# A nanobody against a PAAR repeat protein, swap by swap

The target is a PAAR repeat-containing protein from Burkholderiaceae, and the sequence used here may be a single domain of it. The binding site combines short strands with neighbouring loops, offering both exposed backbone and hydrophobic side chains.

Target sequence: MDRRFILKDDKTTHNGVVLDGIVGSSFDGRPLAYLGAPVSCHTCNTQGIIVSDGSPHTMSVMGKQVALENDLCQCKCEPLPKLVASQTMGSLTA

Starting nanobody (VHH): QVQLVESGGGLVQPGGSLRLSCAASGFTFSDYNMNWVRQPPGKGLEWVSDINRKINLKTYADSVEGRFTIIRDNDKKMVYLQMTSLKTEDTAVYYCARGGGGDILGPDLEELDYEGQGTQVTVSS

The predicted pose of the binder on its target:
């Protein structure tokens, strides 16, 4: 199963925004997002963080685990929002 | 036998540009992440950049981010380093190095294989 990389400024299913990326990383000019990165959530008006959806995360960039599409925004929403990849060219195969 | 041959160095003024090349042979090039490292005069090795074996994913040292671009061409078995806005502190011998075959990117000088003599870059007024 291929899961696309999440980048800084990518959205959630609840119109949230990934606020940070891995310094020094570039996928077509945009920083990669990572597990633990801050995410604004405009539905529950809180700032959450990216957490794993429970699947393996095997790519590490600059010492951080790369966030993947359908990882979760840990905020006050129920169910938790999912991350939506903006790019279609980069993924990991599970 | 792994071979890496660096070229394209030279003398350049601050603010100038250079493009370094690395020709690789002796291994399945597309299976490995590739790196640039440098050795400034009288100093140890400093990691500069790497590029993933499969996809267009790149990482850079903070000191070069925004100024240097790493490029690979799997068909030609080449790695390039496009350098712009060069500074005197970029003066060094530059080496390309074979990294791992996995999904770990970023500075790890001890996991690198480098076999070339490097190419000298001198940034001076």
């Amino acid at each position: 199963m291929d899961r696309r990389f999440i980048l800084k400024d990518d959205k959630t299913t609840h119109n949230g925004v990934v606020l940070d990326g891995i310094v020094g990383s570039s996928f077509d000019g945009r920083p990669l997002a990572y597990l633990g990165a801050p995410v604004s959530c405009h539905t529950c008006n809180t700032q959450g963080i990216i957490v794993s959806d429970g699947s393996p995360h095997t790519m590490s960039v600059m010492g951080k685990q790369v966030a993947l599409e359908n990882d979760l925004c840990q905020c006050k929403c129920e169910p938790l929002p999912k991350l939506v990849a903006s790019q279609t060219m980069g993924s990991l195969t599970a | 036998q792994v071979q890496l041959v660096e070229s394209g160095g030279g003398l350049v003024q601050p603010g100038g540009s250079l493009r370094l090349s690395c020709a690789a042979s002796g291994f399945t090039f597309s299976d490995y992440n590739m790196n640039w490292v440098r050795q400034p005069p009288g100093k140890g090795l400093e990691w500069v950049s790497d590029i993933n074996r499969k996809i267009n994913l790149k990482t850079y040292a903070d000191s070069v981010e925004g100024r240097f671009t790493i490029i690979r061409d799997n068909d030609k078995k080449m790695v390039y380093l496009q350098m712009t806005s060069l500074k005197t502190e970029d003066t060094a011998v530059y080496y390309c190095a074979r990294g791992g075959g996995g999904d770990i990117l970023g500075p790890d000088l001890e996991e690198l294989d480098y076999e070339g003599q490097g190419t000298q870059v001198t940034v001076s007024s």

Residues are numbered sequentially along each chain, without an antibody numbering scheme. All structures here are predicted, and effects on binding are computed from their interfaces rather than measured.

In the starting model, the nanobody's CDR2 and the residues just after it run alongside target Gly24 to Asp28. Binder Lys58 and Tyr60 make backbone hydrogen bonds to target Ser26 and Gly24, respectively. The nanobody's long loop follows target Met59 to Met62, with binder Asp103 and Leu105 supplying backbone bonds, while binder Trp47 and Pro107 rest against target Met62.

Each trial makes one or more swaps in the best design so far, called the parent.

## The long loop and the flank of CDR2

Trial 1 combines Ile55Val with Leu105Tyr and is predicted to strengthen binding. Binder Ile55 lies against target Phe5 and Phe27, whereas the shorter valine has no consistent partner. Tyr105 keeps the leucine's backbone bonds to target Ser60 and Met62 and adds packing against Met59 and Val61. Elsewhere, binder Asn56 settles against target Phe27 and exchanges its hydrogen bond to Asp28 for one between backbones, while binder Thr59 loses target Met62. The ring's extra hydrophobic contact plausibly outweighs the losses, though neither swap is tested alone. Both are carried forward.

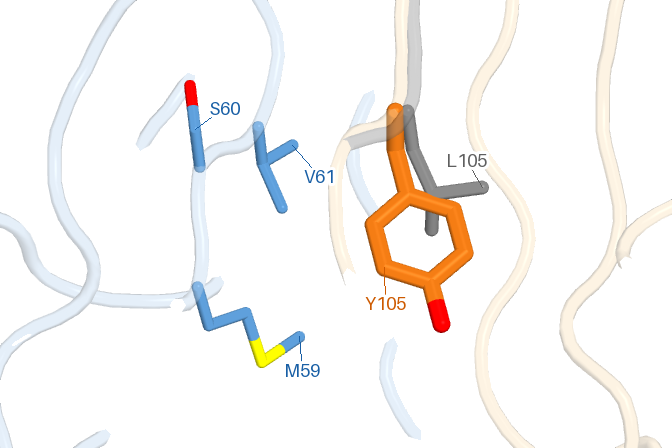
Leu105Tyr beside target Met59, Ser60 and Val61, with the old side chain in gray, the new one in orange and target residues in blue. In every panel, a dashed line is a polar contact in that particular model; some don't hold up in repeat predictions, and the text doesn't count them.

Trial 2 introduces Thr59Asp, Tyr105Arg and Gly106Met, which are predicted to weaken binding sharply. In the parent, binder Thr59 meets target Ser25, Tyr105 covers target Met59 and Val61, and Gly106 grazes target Met62. The variant cannot be placed reliably, so its contacts are unknown. New charges beside a largely nonpolar patch could be costly, as could the loss of a flexible glycine.

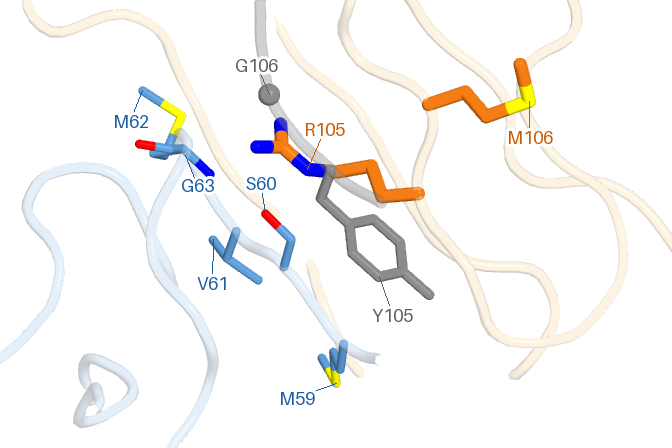
Tyr105Arg and Gly106Met, overlaid on the parent's pose beside target Met59 through Gly63.

In trial 3, Thr59Val and Pro107Ile are predicted to weaken binding greatly. Valine preserves the shape of the threonine beside target Ser25 but lacks its hydroxyl, and isoleucine removes the rigid proline ring lying against target Met62. Either feature might matter, but no dependable complex emerges to tell them apart.

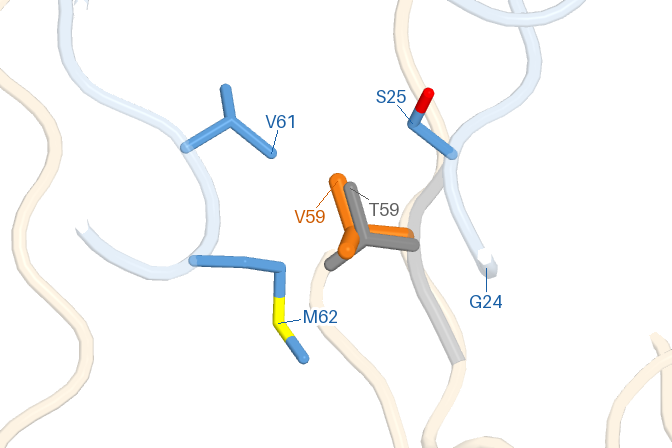
Thr59Val with target Gly24, Ser25, Val61 and Met62.

Trial 4 makes Asp103Glu, Tyr105Phe and Gly106Asp, and predicted binding is much weaker. Binder Asp103 ordinarily touches target Met59 and Leu92 and bonds to the backbone of Ser60, close to the contacts of binder Tyr105. The first two swaps are chemically mild, which casts suspicion on replacing glycine with a carboxylate near target Met62. With the variant's position uncertain, that remains a guess.

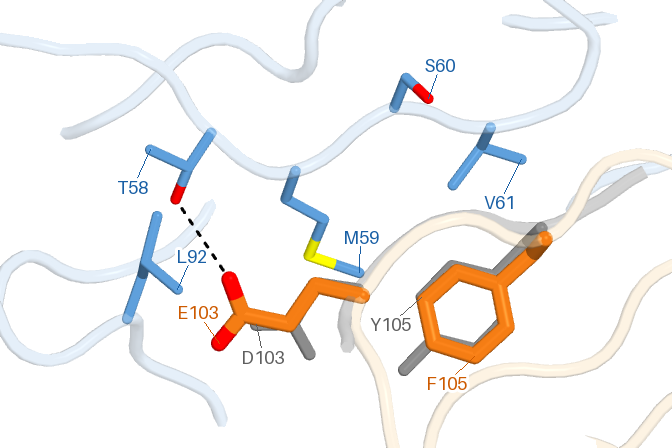
Asp103Glu and Tyr105Phe near target Thr58 through Val61 and Leu92.

Trial 5 pairs Lys58Thr with Gly106Ile, a combination predicted to weaken binding severely. Binder Lys58 holds target Ser26 through its backbone, and Gly106 only brushes target Met62. Both replacements branch close to the main chain and may disturb its conformation, although there is no trustworthy model to confirm this. The trial 1 design remains the parent.

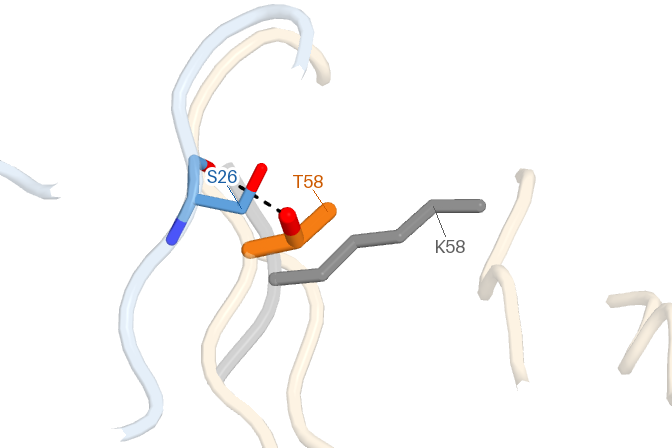
Lys58Thr opposite target Ser26.

## CDR2 along target Gly24 to Asp28

Trial 6 is the single swap Asn56Arg, which is predicted to strengthen binding. Arginine retains the asparagine's contact with target Phe27 and its backbone bond to Asp28. It also forms a salt bridge with that aspartate and lies against both it and target Met89. The chemistry fits well: a long aliphatic stem can cover nonpolar surface while delivering a positive charge to the carboxylate. Here the gain belongs to one swap, and Arg56 joins the parent.

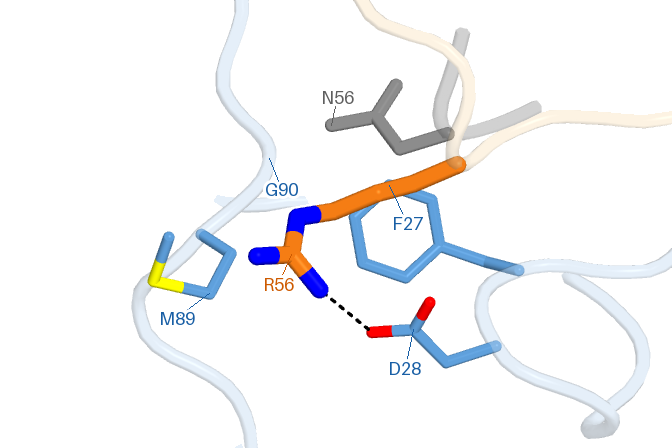
Asn56Arg among target Phe27, Asp28, Met89 and Gly90.

Trial 7 is the single swap Thr59Tyr, and it is predicted to weaken binding drastically. The threonine sits against target Ser25, between the binder residues that bond to the backbones of target Ser26 and Gly24. No convincing arrangement is found with tyrosine, perhaps because its ring is too bulky where the chains run so close. Thr59 stays.

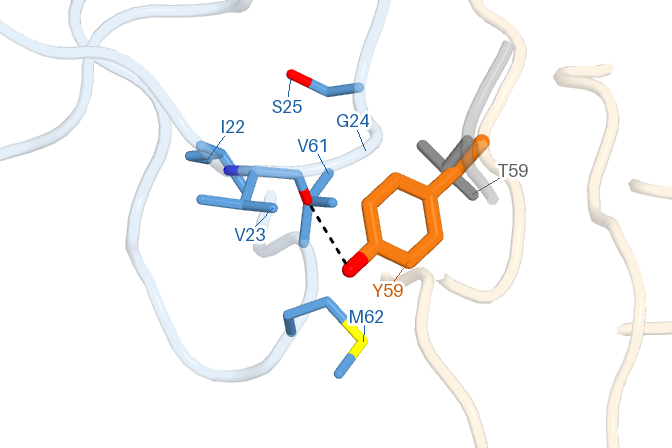
Thr59Tyr with target Ile22 through Ser25, Val61 and Met62.

## The long loop along target Met59 to Met62

Trial 8 brings together Gly101Pro, Ile104Glu and Tyr105Leu, with a large predicted weakening of binding. Binder Gly101 has no regular target contact and Ile104 only skims target Ser60, yet the variant has no well-defined binding mode. Leucine at 105 supports a complex in the starting design, so losing the ring is unlikely to be the whole explanation. The proline or the new charge may alter the loop's shape.

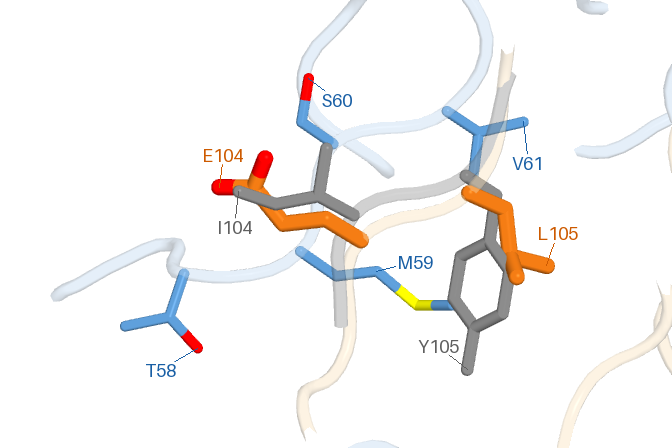
Tyr105Leu and Ile104Glu alongside target Thr58 through Val61.

Ile104Thr and Tyr105Lys, the swaps of trial 9, are predicted to weaken binding substantially. They make the loop more polar where it passes target Ser60 and covers Met59 and Val61. A lysine may be a poor cover for those hydrophobic side chains, but the new contacts cannot be read with confidence and the threonine may contribute.

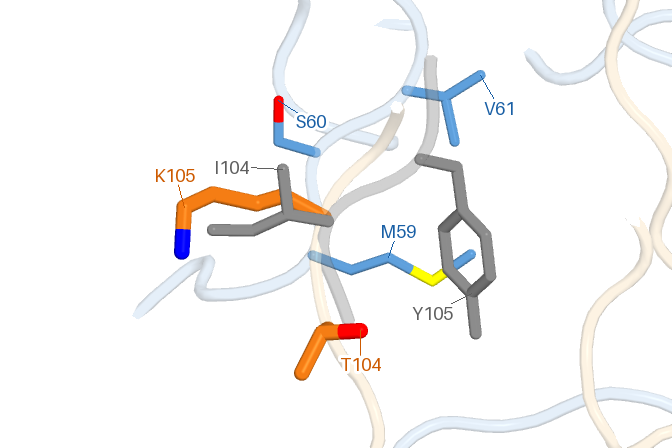
Tyr105Lys and Ile104Thr, superimposed on the parent's pose by target Met59, Ser60 and Val61.

With Asp103Phe and Pro107Met in trial 10, binding is predicted to weaken a great deal. The original residues contact target Met59 and Met62, respectively, so hydrophobic replacements look chemically reasonable. Nevertheless, the variant finds no reliable placement, and the parent's contacts do not explain why.

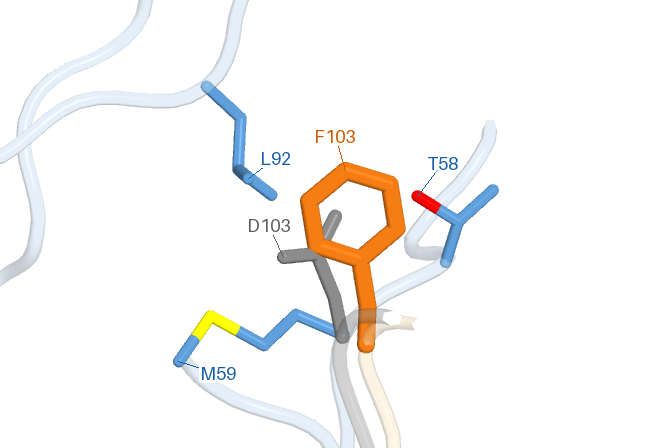
Asp103Phe near target Thr58, Met59 and Leu92.

Trial 11 tries Asp103Gly with Tyr105Ile and is predicted to weaken binding sharply. In the parent, both positions lean on target Met59 and bond to the backbone of target Ser60. Glycine removes a side chain and loosens the loop, while isoleucine puts bulk next to the main chain. Either might upset the backbone pairing, though the resulting model is too uncertain to show it.

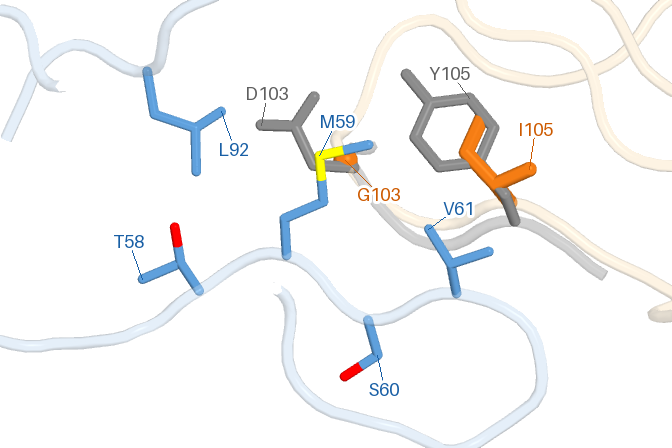
Tyr105Ile and Asp103Gly with target Thr58 through Val61 and Leu92.

For trial 12, Tyr105Gln and Pro107Leu, the prediction is much weaker binding. A polar amide replaces the ring over target Met59 and Val61, and the proline beside target Met62 is lost. No credible complex results. Isoleucine, methionine and leucine at binder position 107 have now all accompanied large losses, suggesting that proline's rigidity matters, although each came with another swap.

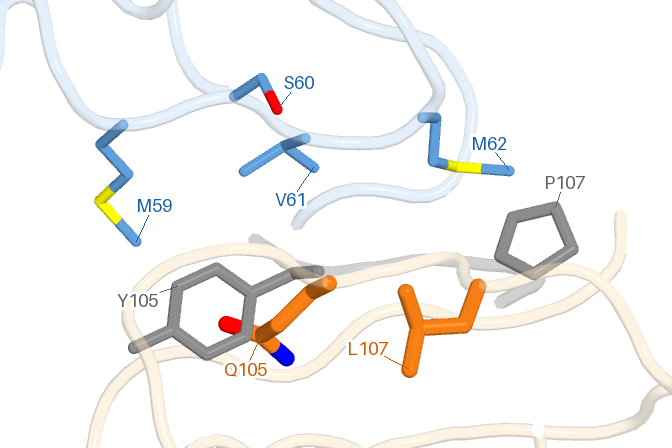
Tyr105Gln and Pro107Leu alongside target Met59 through Met62.

## CDR2 and the long loop together

Trial 13 combines Leu57Asp and Asp103Leu, which are predicted to weaken binding heavily. Binder Leu57 normally nestles against target Leu32, and an aspartate there would bring charge to a hydrophobic contact. Leucine at 103 seems more compatible with its neighbour, target Met59. The variant's geometry is unresolved, however, and this trial alone cannot separate the swaps.

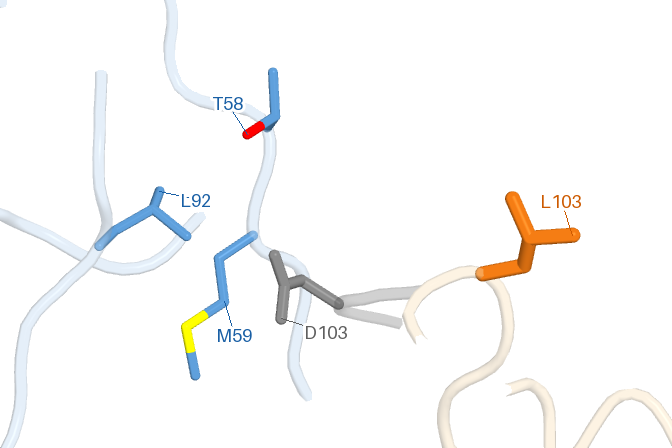
Asp103Leu, placed on the parent's pose near target Thr58, Met59 and Leu92.

In trial 14, Lys58Asn and Pro107Leu give a steep predicted weakening of binding. Asparagine could in principle keep the lysine's backbone bond to target Ser26, but there is no reliable structure in which to check. Removing the proline beside target Met62 is again a plausible cause.

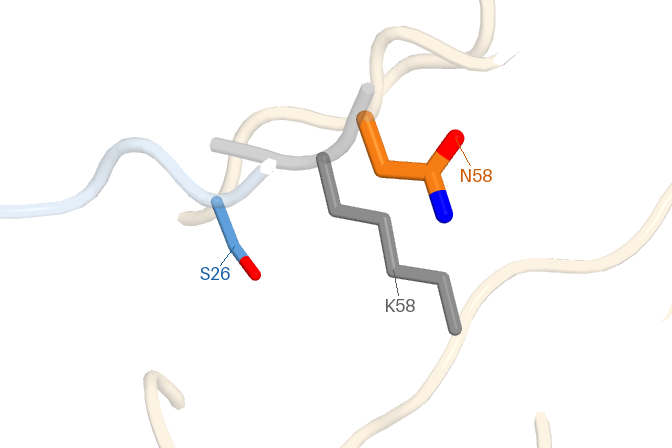
Lys58Asn next to target Ser26.

Trial 15 makes Asn52Gly, Arg56Asn and Tyr105Leu, and is predicted to weaken binding. Binder position 52 has no lasting contact before or after. Asn56 still touches target Phe27 and Asp28 and keeps the backbone bond, but the salt bridge and the contact with target Met89 disappear. Leu105 retains its backbone bonds and target Val61 while giving up Met59.

There is some compensation: binder Lys54 bonds to the backbone of target Ser91, and binder Leu57 and Thr59 reach target Met59 and Met62, respectively. The net loss is consistent with the value of arginine seen in trial 6, whose design remains the parent.

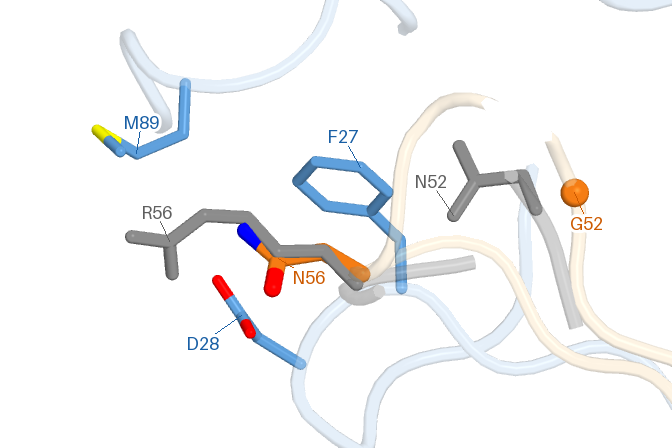
Arg56Asn and Asn52Gly with target Phe27, Asp28 and Met89.

Trial 16 makes Asn52Trp and Tyr105Met, and is predicted to strengthen binding greatly. Where the asparagine has no stable partner, tryptophan reaches target Phe5 and Met59. Met105 preserves the backbone bonds to target Ser60 and Met62 and the contact with Met59, though not with Val61. Binder Leu57 gains target Phe5 and Met59, binder Thr59 regains target Met62, and Arg56 loses its backbone bond to target Asp28.

The likeliest reading is that the large indole completes a hydrophobic cluster, although the methionine's share cannot be separated out. Both swaps enter the parent.

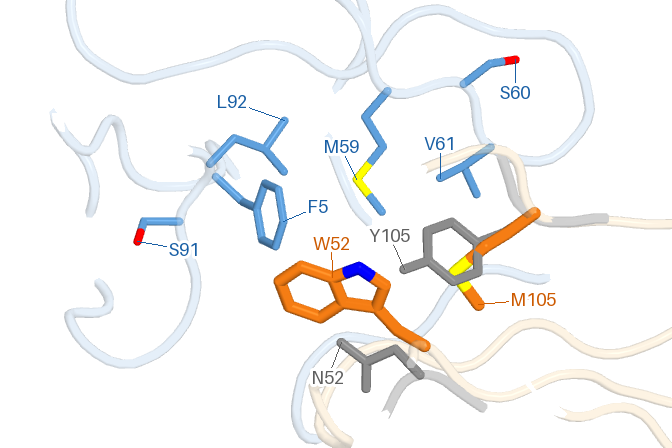
Tyr105Met and Asn52Trp among target Phe5, Met59, Ser60, Val61, Ser91 and Leu92.

Trp52Ile and Arg56Asn follow in trial 17, and binding is predicted to weaken sharply. Isoleucine keeps target Met59 but falls short of Phe5. Asparagine offers a hydrogen bond to target Asp28 in place of the salt bridge and the packing against Phe27, Asp28 and Met89. Binder Met105 picks up target Val61, apparently too little to offset shortening both side chains. The parent is unchanged.

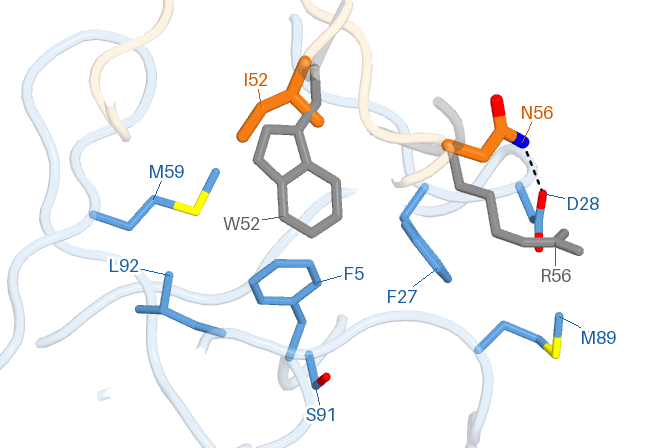
Arg56Asn and Trp52Ile with target residues including Phe5, Phe27, Asp28, Met59 and Met89.

Trial 18 introduces Gly101Thr, Gly102Thr and Asp103Leu, together predicted to strengthen binding. Thr101, like the glycine before it, makes no persistent contact, and Thr102 just reaches target Met59. Leu103 keeps the aspartate's contact with target Met59 and its backbone bond to Ser60. Binder Arg56 recovers its backbone bond to target Asp28 and Leu57 gains target Phe27, while Trp52 and Leu57 both lose target Met59.

Leucine may suit the methionine better than a carboxylate does, and the threonines may stiffen the loop, but the contacts do not single out a cause. Since Leu103 is tolerated here, Leu57Asp becomes the stronger suspect in trial 13, albeit in a different parent. All three swaps are kept.

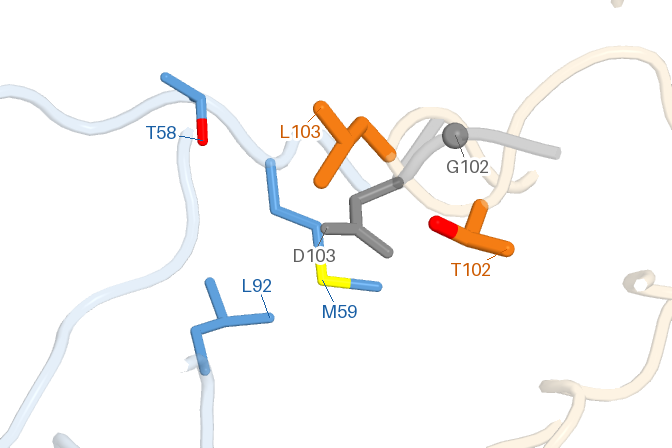
Asp103Leu and Gly102Thr near target Thr58, Met59 and Leu92.

## The interface as a whole

The trial 18 design is the best overall, with a confidently modelled interface and much stronger predicted binding than the start. It carries Asn52Trp, Ile55Val, Asn56Arg, Gly101Thr, Gly102Thr, Asp103Leu and Leu105Met.

Final sequence: QVQLVESGGGLVQPGGSLRLSCAASGFTFSDYNMNWVRQPPGKGLEWVSDIWRKVRLKTYADSVEGRFTIIRDNDKKMVYLQMTSLKTEDTAVYYCARGGTTLIMGPDLEELDYEGQGTQVTVSS

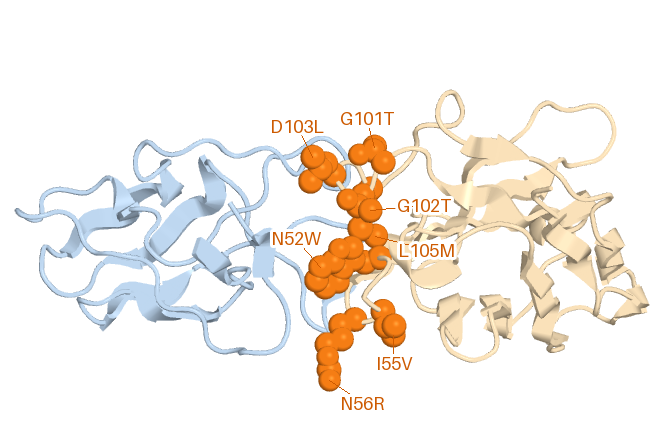
The whole final complex, with the target in pale blue, the binder in pale orange and side chains that differ from the start as orange spheres.

The predictions favor a binder that pairs its backbone with both target segments: binder positions 56, 58 and 60 with target Asp28, Ser26 and Gly24, and binder 103 and 105 with target Ser60 and Met62. The best-isolated side-chain preference is for arginine at 56, which meets the charge of target Asp28 while covering Phe27 and Met89. Around it, the models favor hydrophobic residues: a large aromatic at 52 against target Phe5 and Gly90, leucine at 57 against target Phe5, Phe27 and Leu32, and leucine at 103 with methionine at 105 against target Met59. Binder Trp47, the compact Thr59 and Pro107 supply the packing around target Met62.

The predictions argue against a bulky ring at binder position 59 and against shortening 52 and 56 together. More tentatively, because these swaps always came with others, they disfavor charge at 57 or 105 and replacing Lys58, Ile104, Gly106 or Pro107. Added hydrophobic surface appears to help where it leaves the backbone pairing intact.